# Shaping an antibody interface against an Eikenella adhesin

The target was an adhesin from Eikenella, and the sequence used may be just one domain of it.

Target sequence: MKPTLLLTTLLPLLVLSAQAEPISNKDQAVARVSASVARHRLTSLKPECLLFITTETANSYTVDVHENHNASCGGDPHSAPRLFGYEVDKASGRMQIDDPASGETRPID

The binder was an antibody Fv, with a heavy chain (HC) and a light chain (LC), each numbered sequentially.

Starting design: VH: QVQLQQSAAELARPGASVKMSCKASGYTFTRIDIHWIKQRPGQGLEWIGYIFPKTGYTEYNQKFRDKTTLTADKSSSTAYMQLSSLTSEDSAVYYCARGSNYPPAIDYWGQGTLVTVSA VL: QAVVTQESALTTSPGETVTLTCRSSTGAVTEGHYANWVQEKPDHLFTGLIGGTSNRFPGVPARFSGSLIGDKAALTITGAQTEDEAIYFCALAYNGIWVFGGGTKLTVL

This is the structural model for those sequences.
């Protein structure tokens, strides 16, 4: 009799959550932003051709997404053009993206 | 309303430098790129480069990299372009234009600054 | 050293549909070139119309639309008006470096 195994496999909280989870480091912020960029198809560039330049503030991580120029991705290897930026709240894990009209940020995901 | 107000026309001599300004209003200046574009009389447009005011990141057309310096002052919401070692080929109207962060775009234009280089 | 090519001049009439094209010397224009369209009216009045191939900027009349047609970017004016008489430039991004076309003079008779 193995009812415990069925409960463990049916309730992965991360899979069932509609809401982002708290984050505590830059790698978690980058992972959330990378997934969001792919989900929303914000660029035609492959993931390996993106750079996620991350800075920490008191309440958030700022993740500025740039092109990663190299032999396989193309472009001038001495430059990394900017595409857009995210803010990731530490406490909630909720994300905002640049709003092209206002210069503020707007919710995403 | 988004506005980009550019500085007055410049008259300069060969070999000199000029620095022009682009004052932004009607939006949050720091999070949107400012592009610079050159137009010679009766001709098309040449993209010079952009600056991201929040971080100071710049991107240049290689043709202009040794000619131009882009800067921004976040506290005054003003972008600047300096042209150095002026020649007659630098005589043109120079525009600042606002970028967009998603996707990359150029949406609002200033009125232009005329630069005239004469001996 | 990409070259962006446009028709030098086109003529249309009020109410007609006209399409302006934008060709890249490097090959087909794709979504990754972020095709932009800008209108120049006298005297040096520049108004952005479309970015990212098809995204109309706020306040731009709905008669302006952008697309990819074959290997080119296109600006279509559906139901042209006399006030649409202007010069139209396209711009393409190549790894973060923008190149403008020579411009199309649109005459509306």
């Amino acid at each position: 009799m193995k009812p415990t195994l069925l409960l463990t496999t049916l309730l992965p909280l991360l899979v069932l959550s509609a809401q982002a989870e708290p984050i505590s480091n830059k790698d978690q912020a980058v992972a959330r932003v990378s997934a969001s960029v792919a989900r929303h198809r914000l660029t035609s560039l492959k993931p390996e051709c993106l750079l996620f330049i991350t800075t920490e503030t008191a309440n958030s991580y700022t993740v500025d997404v740039h092109e990663n120029h190299n032999a396989s991705c193309g472009g001038d290897p001495h430059s990394a053009p900017r595409l857009f930026g995210y803010e990731v709240d530490k406490a909630s894990g909720r994300m905002q993206i640049d709003d092209p009209a206002s210069g503020e940020t707007r919710p995403i995901d | 309303q988004v506005q980009l107000q550019q500085s007055a026309a410049e008259l300069a001599r060969p070999g000199a430098s000029v620095k022009m300004s682009c004052k932004a209003s009607g939006y949050t200046f720091t999070r949107i790129d400012i592009h610079w574009i050159k137009q010679r009389p009766g001709q098309g447009l040449e993209w010079i480069g952009y600056i991201f005011p929040k971080t100071g990141y710049t991107e240049y057309n290689q043709k202009f990299r040794d000619k131009t310096t882009l800067t921004a002052d976040k506290s005054s919401s003003t972008a600047y372009m300096q042209l150095s070692s002026l020649t007659s080929e630098d005589s043109a109207v120079y525009y600042c234009a606002r970028g967009s962060n998603y996707p990359p775009a150029i949406d609002y234009w200033g009125q232009g600054t005329l630069v005239t280089v004469s001996a | 050293q990409a070259v962006v090519t446009q028709e030098s001049a086109l003529t249309t009439s009020p109410g007609e549909t006209v399409t302006l094209t934008c060709r890249s010397s490097t090959g087909a224009v794709t979504e990754g070139h972020y095709a932009n369209w800008v209108q120049e009216k006298p005297d040096h009045l520049f108004t952005g119309l479309i970015g990212g191939t098809s995204n109309r900027f706020p306040g731009v009349p709905a008669r302006f639309s952008g697309s990819l047609i074959g290997d080119k970017a296109a600006l279509t004016i559906t139901g042209a008006q006399t006030e649409d008489e202007a010069i139209y430039f396209c711009a393409l991004a190549y790894n973060g470096i923008w190149v403008f076309g020579g411009g199309t003079k649109l005459t509306v008779l």

The site spanned several adhesin strands and loops, including the stretches from Ser79 to Glu87 and from Ile97 to Thr105. None of these antibodies was made or assayed, so every structure and binding effect here is a prediction. Each candidate was built on the template, the best design so far, and compared with it.

## CDR-H2 and CDR-H3

The first substitution, HC F52Y, was predicted to strengthen binding and became the template. Tyrosine lay against the adhesin's Arg82, as phenylalanine had. Both rings suit an arginine's flat, charged end, but the hydroxyl made no steady new bond, so the contacts left the gain unexplained.

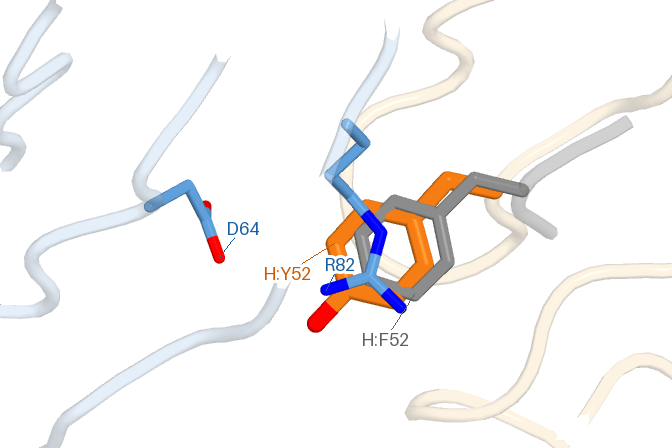
HC F52Y beside Asp64 and Arg82, with the old side chain in gray, the new one in orange and target residues in blue. Here and below, any dashes link polar atoms that lie close in one sampled model; the text follows the consensus of the predictions, so the two can differ.

With HC A105S, predicted affinity fell, and alanine stayed. Neither residue kept contact with the target, so any cost was probably indirect, perhaps through the shape of CDR-H3.

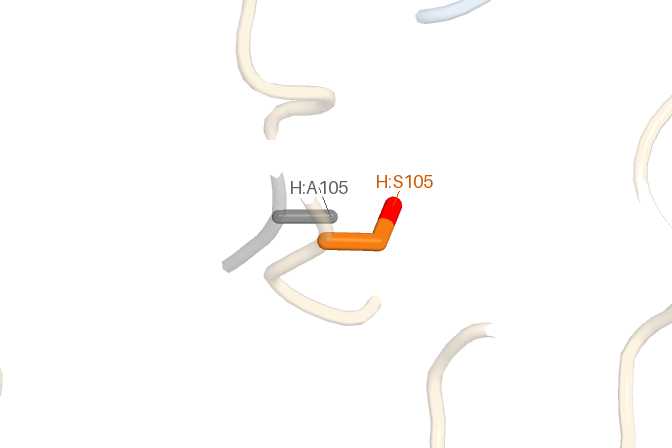
HC A105S, with no target residue near enough to draw.

HC E59Q ranked far worse and was dropped. Glutamate had hydrogen-bonded to the target's Ser79 and Ala80 backbone and rested against Pro81, whereas glutamine only grazed them. The two are nearly the same size, which suggested that this loop preferred a charged hydrogen-bond acceptor.

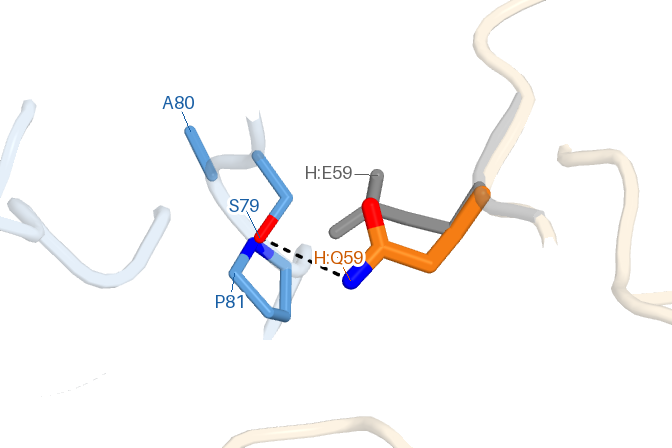
HC E59Q with target residues Ser79, Ala80 and Pro81.

## Around the rim and center of the site

Pairing HC S100L with LC G96M sent computed binding sharply down, and neither was kept. The serine had brushed the target's Pro100, and the glycine its Glu67 and Pro81. With both enlarged, the antibody could not be placed reliably. Crowding was plausible, but neither substitution could be singled out.

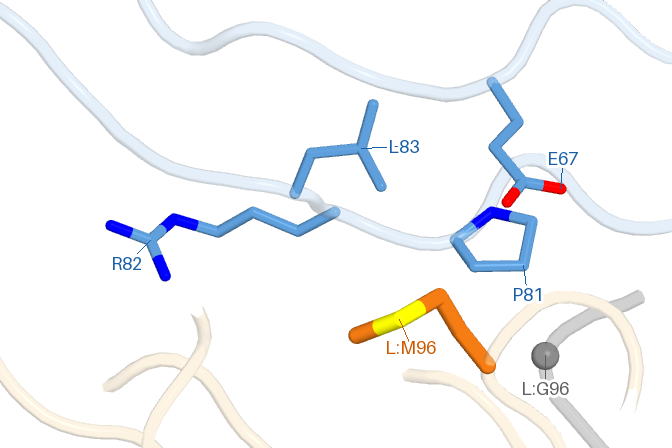
LC G96M near target residues Glu67, Pro81, Arg82 and Leu83.

For HC R31S with HC Y52G, the predicted effect was strongly negative, leaving the template unchanged. HC Arg31 had formed salt bridges with the target's Glu87 and Asp98, while HC Tyr52 covered Arg82. The pair removed both a charge and a ring, and no dependable complex emerged.

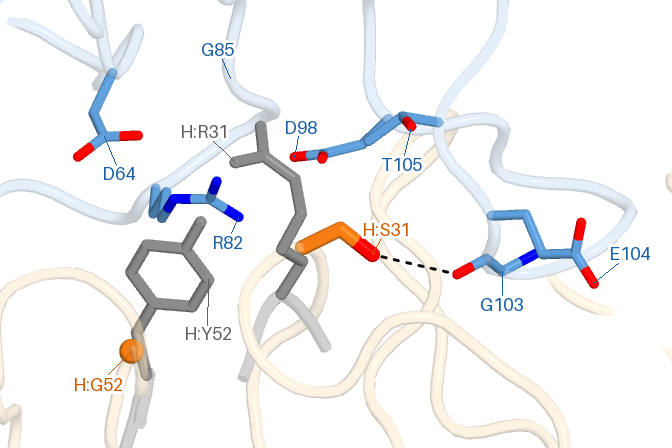
HC R31S and Y52G with target residues including Arg82, Asp98 and Thr105.

HC Y102I raised predicted affinity and was carried forward. Tyrosine had touched the target's Phe84, Ile97 and Pro100 and hydrogen-bonded to Arg106 and the Asp98 backbone. Isoleucine kept only the Phe84 and Ile97 contacts, while neighboring HC Asn101 lost its bond to Arg82 and gained one to the Leu83 backbone. A compact, nonpolar side chain apparently suited this greasy patch well enough to offset the lost bonds.

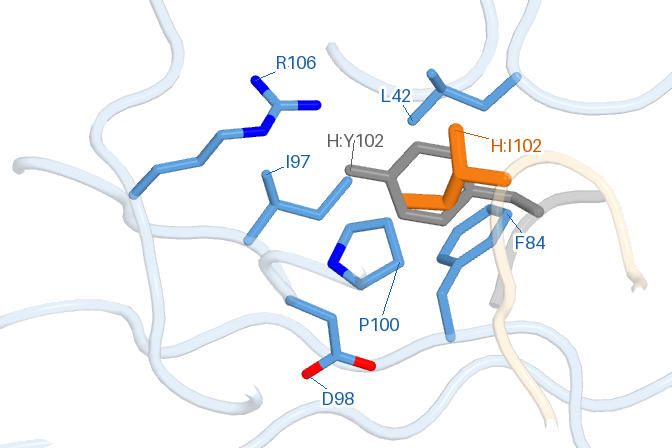
HC Y102I with target residues including Phe84, Ile97 and Pro100.

## CDR-H1 and its neighbors

HC R31K was predicted to weaken binding greatly and was discarded. It gave no trustworthy pose, even though the positive charge remained. Arginine's longer reach and broad, forked tip were probably needed to bridge the target's Glu87 and Asp98.

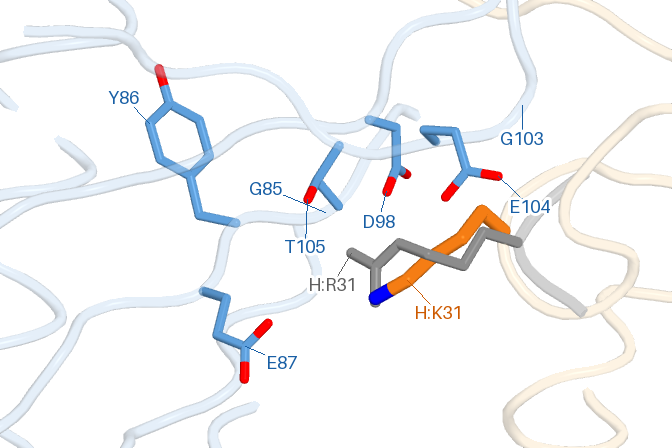
HC R31K with target residues including Glu87, Asp98 and Thr105.

Computed binding went up with HC T28S plus HC S100T, and the pair entered the template. HC Ser28 preserved the backbone-to-backbone hydrogen bond with the target's Ser102 and touched Glu104 as well as Gly103. HC Thr100 settled against Pro100, which serine had only skimmed. Its extra methyl group may have helped, but the credit could not be divided.

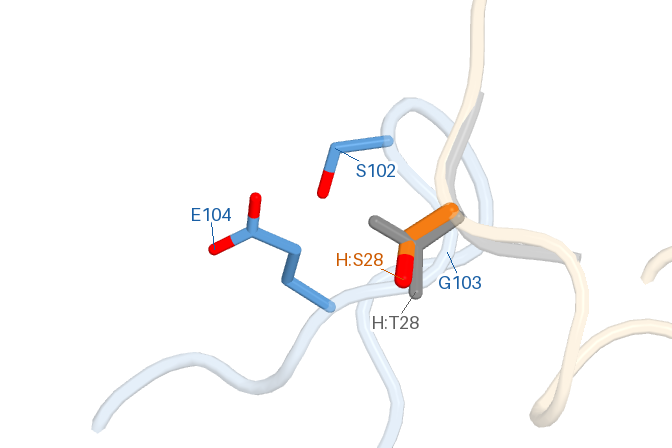
HC T28S beside target residues Ser102, Gly103 and Glu104.

HC Y52K lowered predicted affinity steeply and was set aside. The binding mode became uncertain, plausibly because a positive side chain had replaced the ring next to the target's positive Arg82.

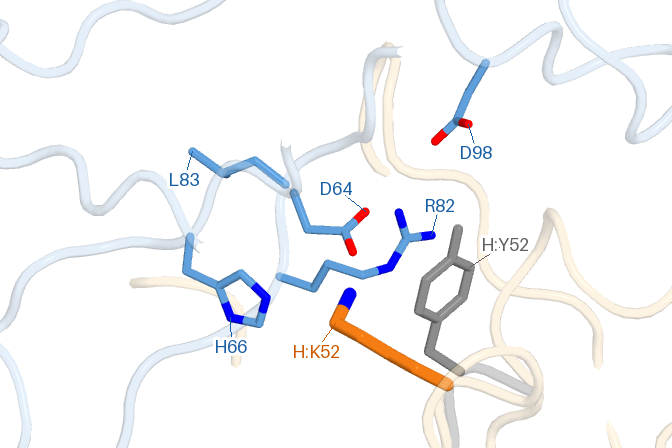
HC Y52K laid onto the earlier design's pose, near target residues including Asp64, His66 and Arg82.

The candidate combining HC R31I and HC Y52N ranked far worse and went no further. Isoleucine could not reproduce the salt bridges to the target's Glu87 and Asp98, and asparagine offered Arg82 no ring. Either loss might have explained the lack of a credible pose.

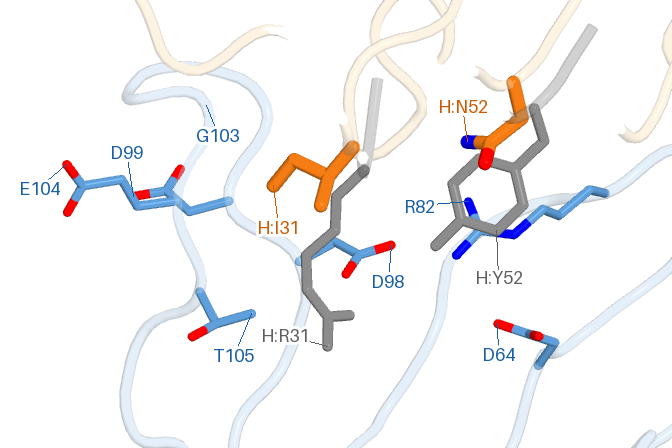
HC R31I and Y52N with target residues including Arg82, Asp98 and Thr105.

HC S28G with HC T100S left computed binding about level, so the template stood. Glycine lost the contacts with the target's Gly103 and Glu104 but kept the Ser102 bond, which needs no side chain. This time serine at HC 100 did rest on Pro100, casting doubt on any special role for threonine's methyl.

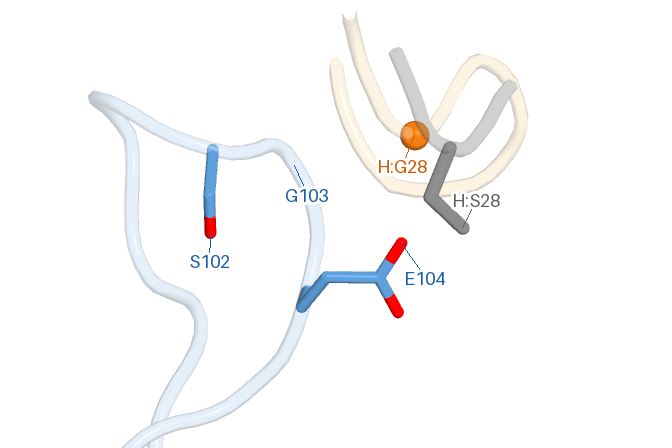
HC S28G beside target residues Ser102, Gly103 and Glu104.

## Facing the Ser79 to Leu83 stretch

The predicted effect of HC E59W was heavily negative, and glutamate was retained. A bulky ring replaced the carboxylate that had bonded to the target's Ser79, and the complex could not be modelled with confidence. Like the glutamine result, this pointed to a need for the acid.

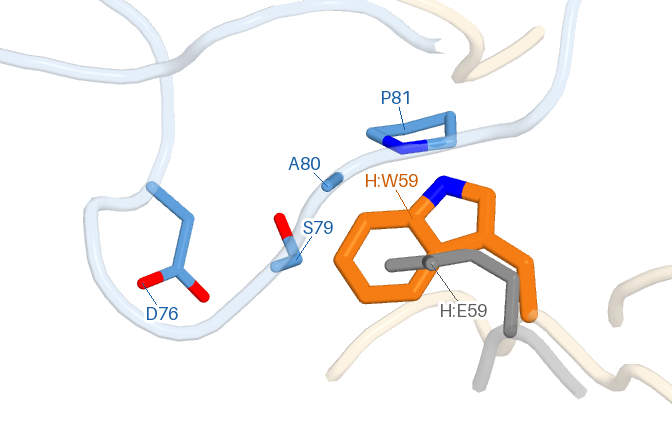
HC E59W with target residues Asp76, Ser79, Ala80 and Pro81.

HC S28N together with HC Y52R cut predicted affinity sharply, and both were dropped. No reliable pose remained to show the fate of the contacts with the target's Ser102 and Arg82. Repulsion between the arginines would fit the lysine result, although the asparagine could have contributed.

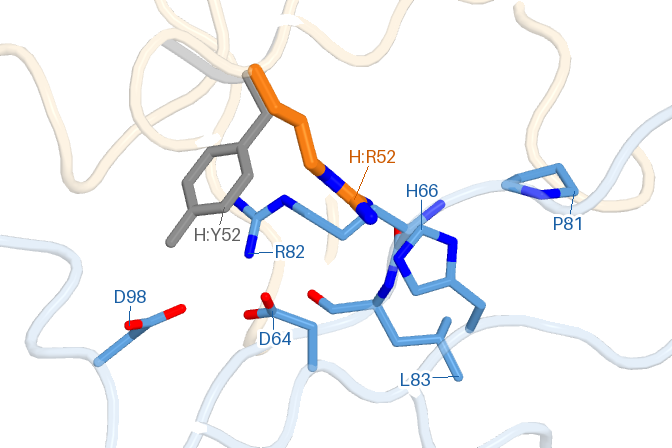
HC Y52R laid onto the earlier design's pose, near target residues including Asp64, His66 and Arg82.

HC Y50F ranked far worse and was not adopted. Phenylalanine lay against the target's Arg82 but lacked the hydroxyl that had bonded to its backbone. HC Glu59 also shifted its bond from Ser79 to the Ala80 backbone. The hydroxyl seemed to position this loop in a way that ring contact could not replace.

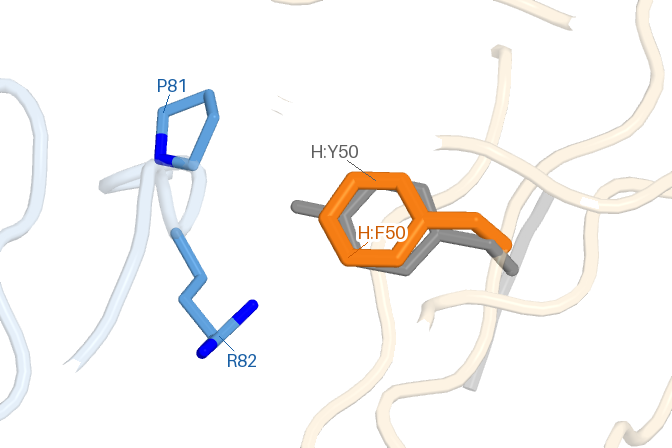
HC Y50F beside target residues Pro81 and Arg82.

With HC Y57D and HC N101E, computed binding went far down, and the template held. The tyrosine had covered the target's His66, Ala80 and Pro81 and bonded to the Ala80 backbone, while the asparagine had bonded to the Leu83 backbone. The new candidate had no convincing pose. Losing the ring or adding an acid near the target's Asp98 could each have been responsible.

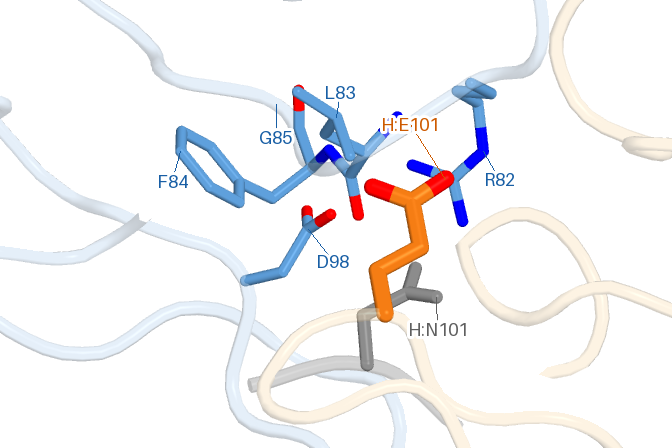
HC N101E laid onto the earlier design's pose, near target residues including Arg82, Leu83 and Asp98.

## The surroundings of Pro81 and Arg82

LC G96L made little difference to predicted affinity and was not carried forward. Leucine pressed against the target's Glu67 and Pro81, which glycine had hardly reached. However, HC Asp33 lost its salt bridge to Arg82, and HC Tyr50 its bond to that residue's backbone. Gains and losses may have cancelled.

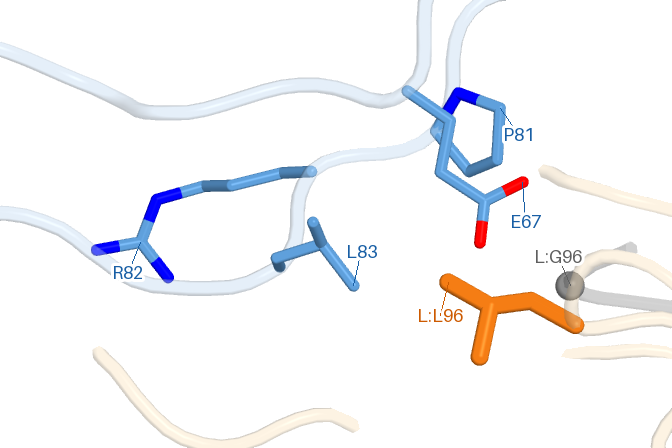
LC G96L with target residues Glu67, Pro81, Arg82 and Leu83.

HC Y52Q was predicted to weaken binding markedly, so tyrosine stayed. The antibody's placement became doubtful even with a neutral residue facing the target's Arg82. Repulsion therefore could not explain every loss at this position, and the missing aromatic ring was the likelier common cause.

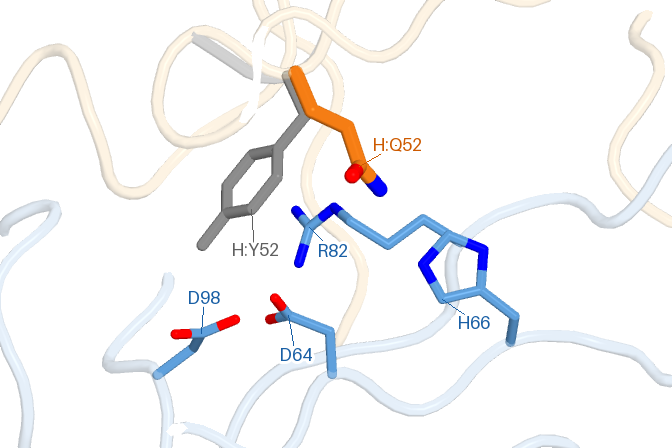
HC Y52Q laid onto the earlier design's pose, near target residues Asp64, His66, Arg82 and Asp98.

HC D33E ranked about the same, and the template kept aspartate. Both acids formed a salt bridge with the target's Arg82, suggesting that this pairing could absorb an extra methylene group.

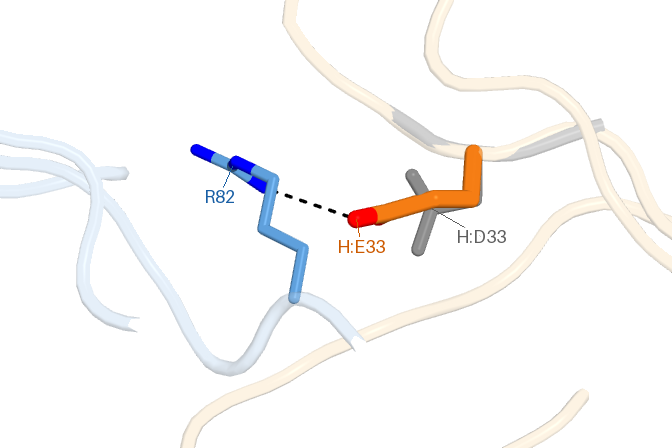
HC D33E beside target residue Arg82.

## What this adhesin wants from a binder

The best design carried HC T28S, F52Y, S100T and Y102I. It ranked far better than the start, with a confidently predicted interface.

Final design: VH: QVQLQQSAAELARPGASVKMSCKASGYSFTRIDIHWIKQRPGQGLEWIGYIYPKTGYTEYNQKFRDKTTLTADKSSSTAYMQLSSLTSEDSAVYYCARGTNIPPAIDYWGQGTLVTVSA VL: QAVVTQESALTTSPGETVTLTCRSSTGAVTEGHYANWVQEKPDHLFTGLIGGTSNRFPGVPARFSGSLIGDKAALTITGAQTEDEAIYFCALAYNGIWVFGGGTKLTVL

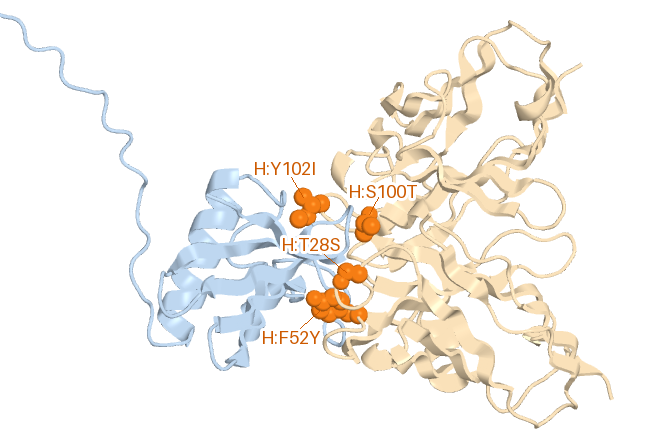
The whole final complex, with the target in pale blue, the binder in pale orange and side chains that differ from the start as orange spheres.

The predictions favored surrounding the target's Arg82 with an aromatic ring at HC 52, preferably tyrosine, a tyrosine hydroxyl at HC 50 for its backbone, and either acid at HC 33. They also favored arginine at HC 31 for Glu87 and Asp98, glutamate at HC 59 for the Ser79 loop, and isoleucine at HC 102 for Phe84 and Ile97. HC Tyr57 and Asn101 looked worth keeping, though they were only changed together.

Small residues served at HC 28 and 100, and LC 96 accepted leucine without a predicted gain. The predictions argued against nonaromatic residues at HC 52, serine at HC 105, and several seemingly mild swaps: lysine for HC Arg31, glutamine for HC Glu59 and phenylalanine for HC Tyr50.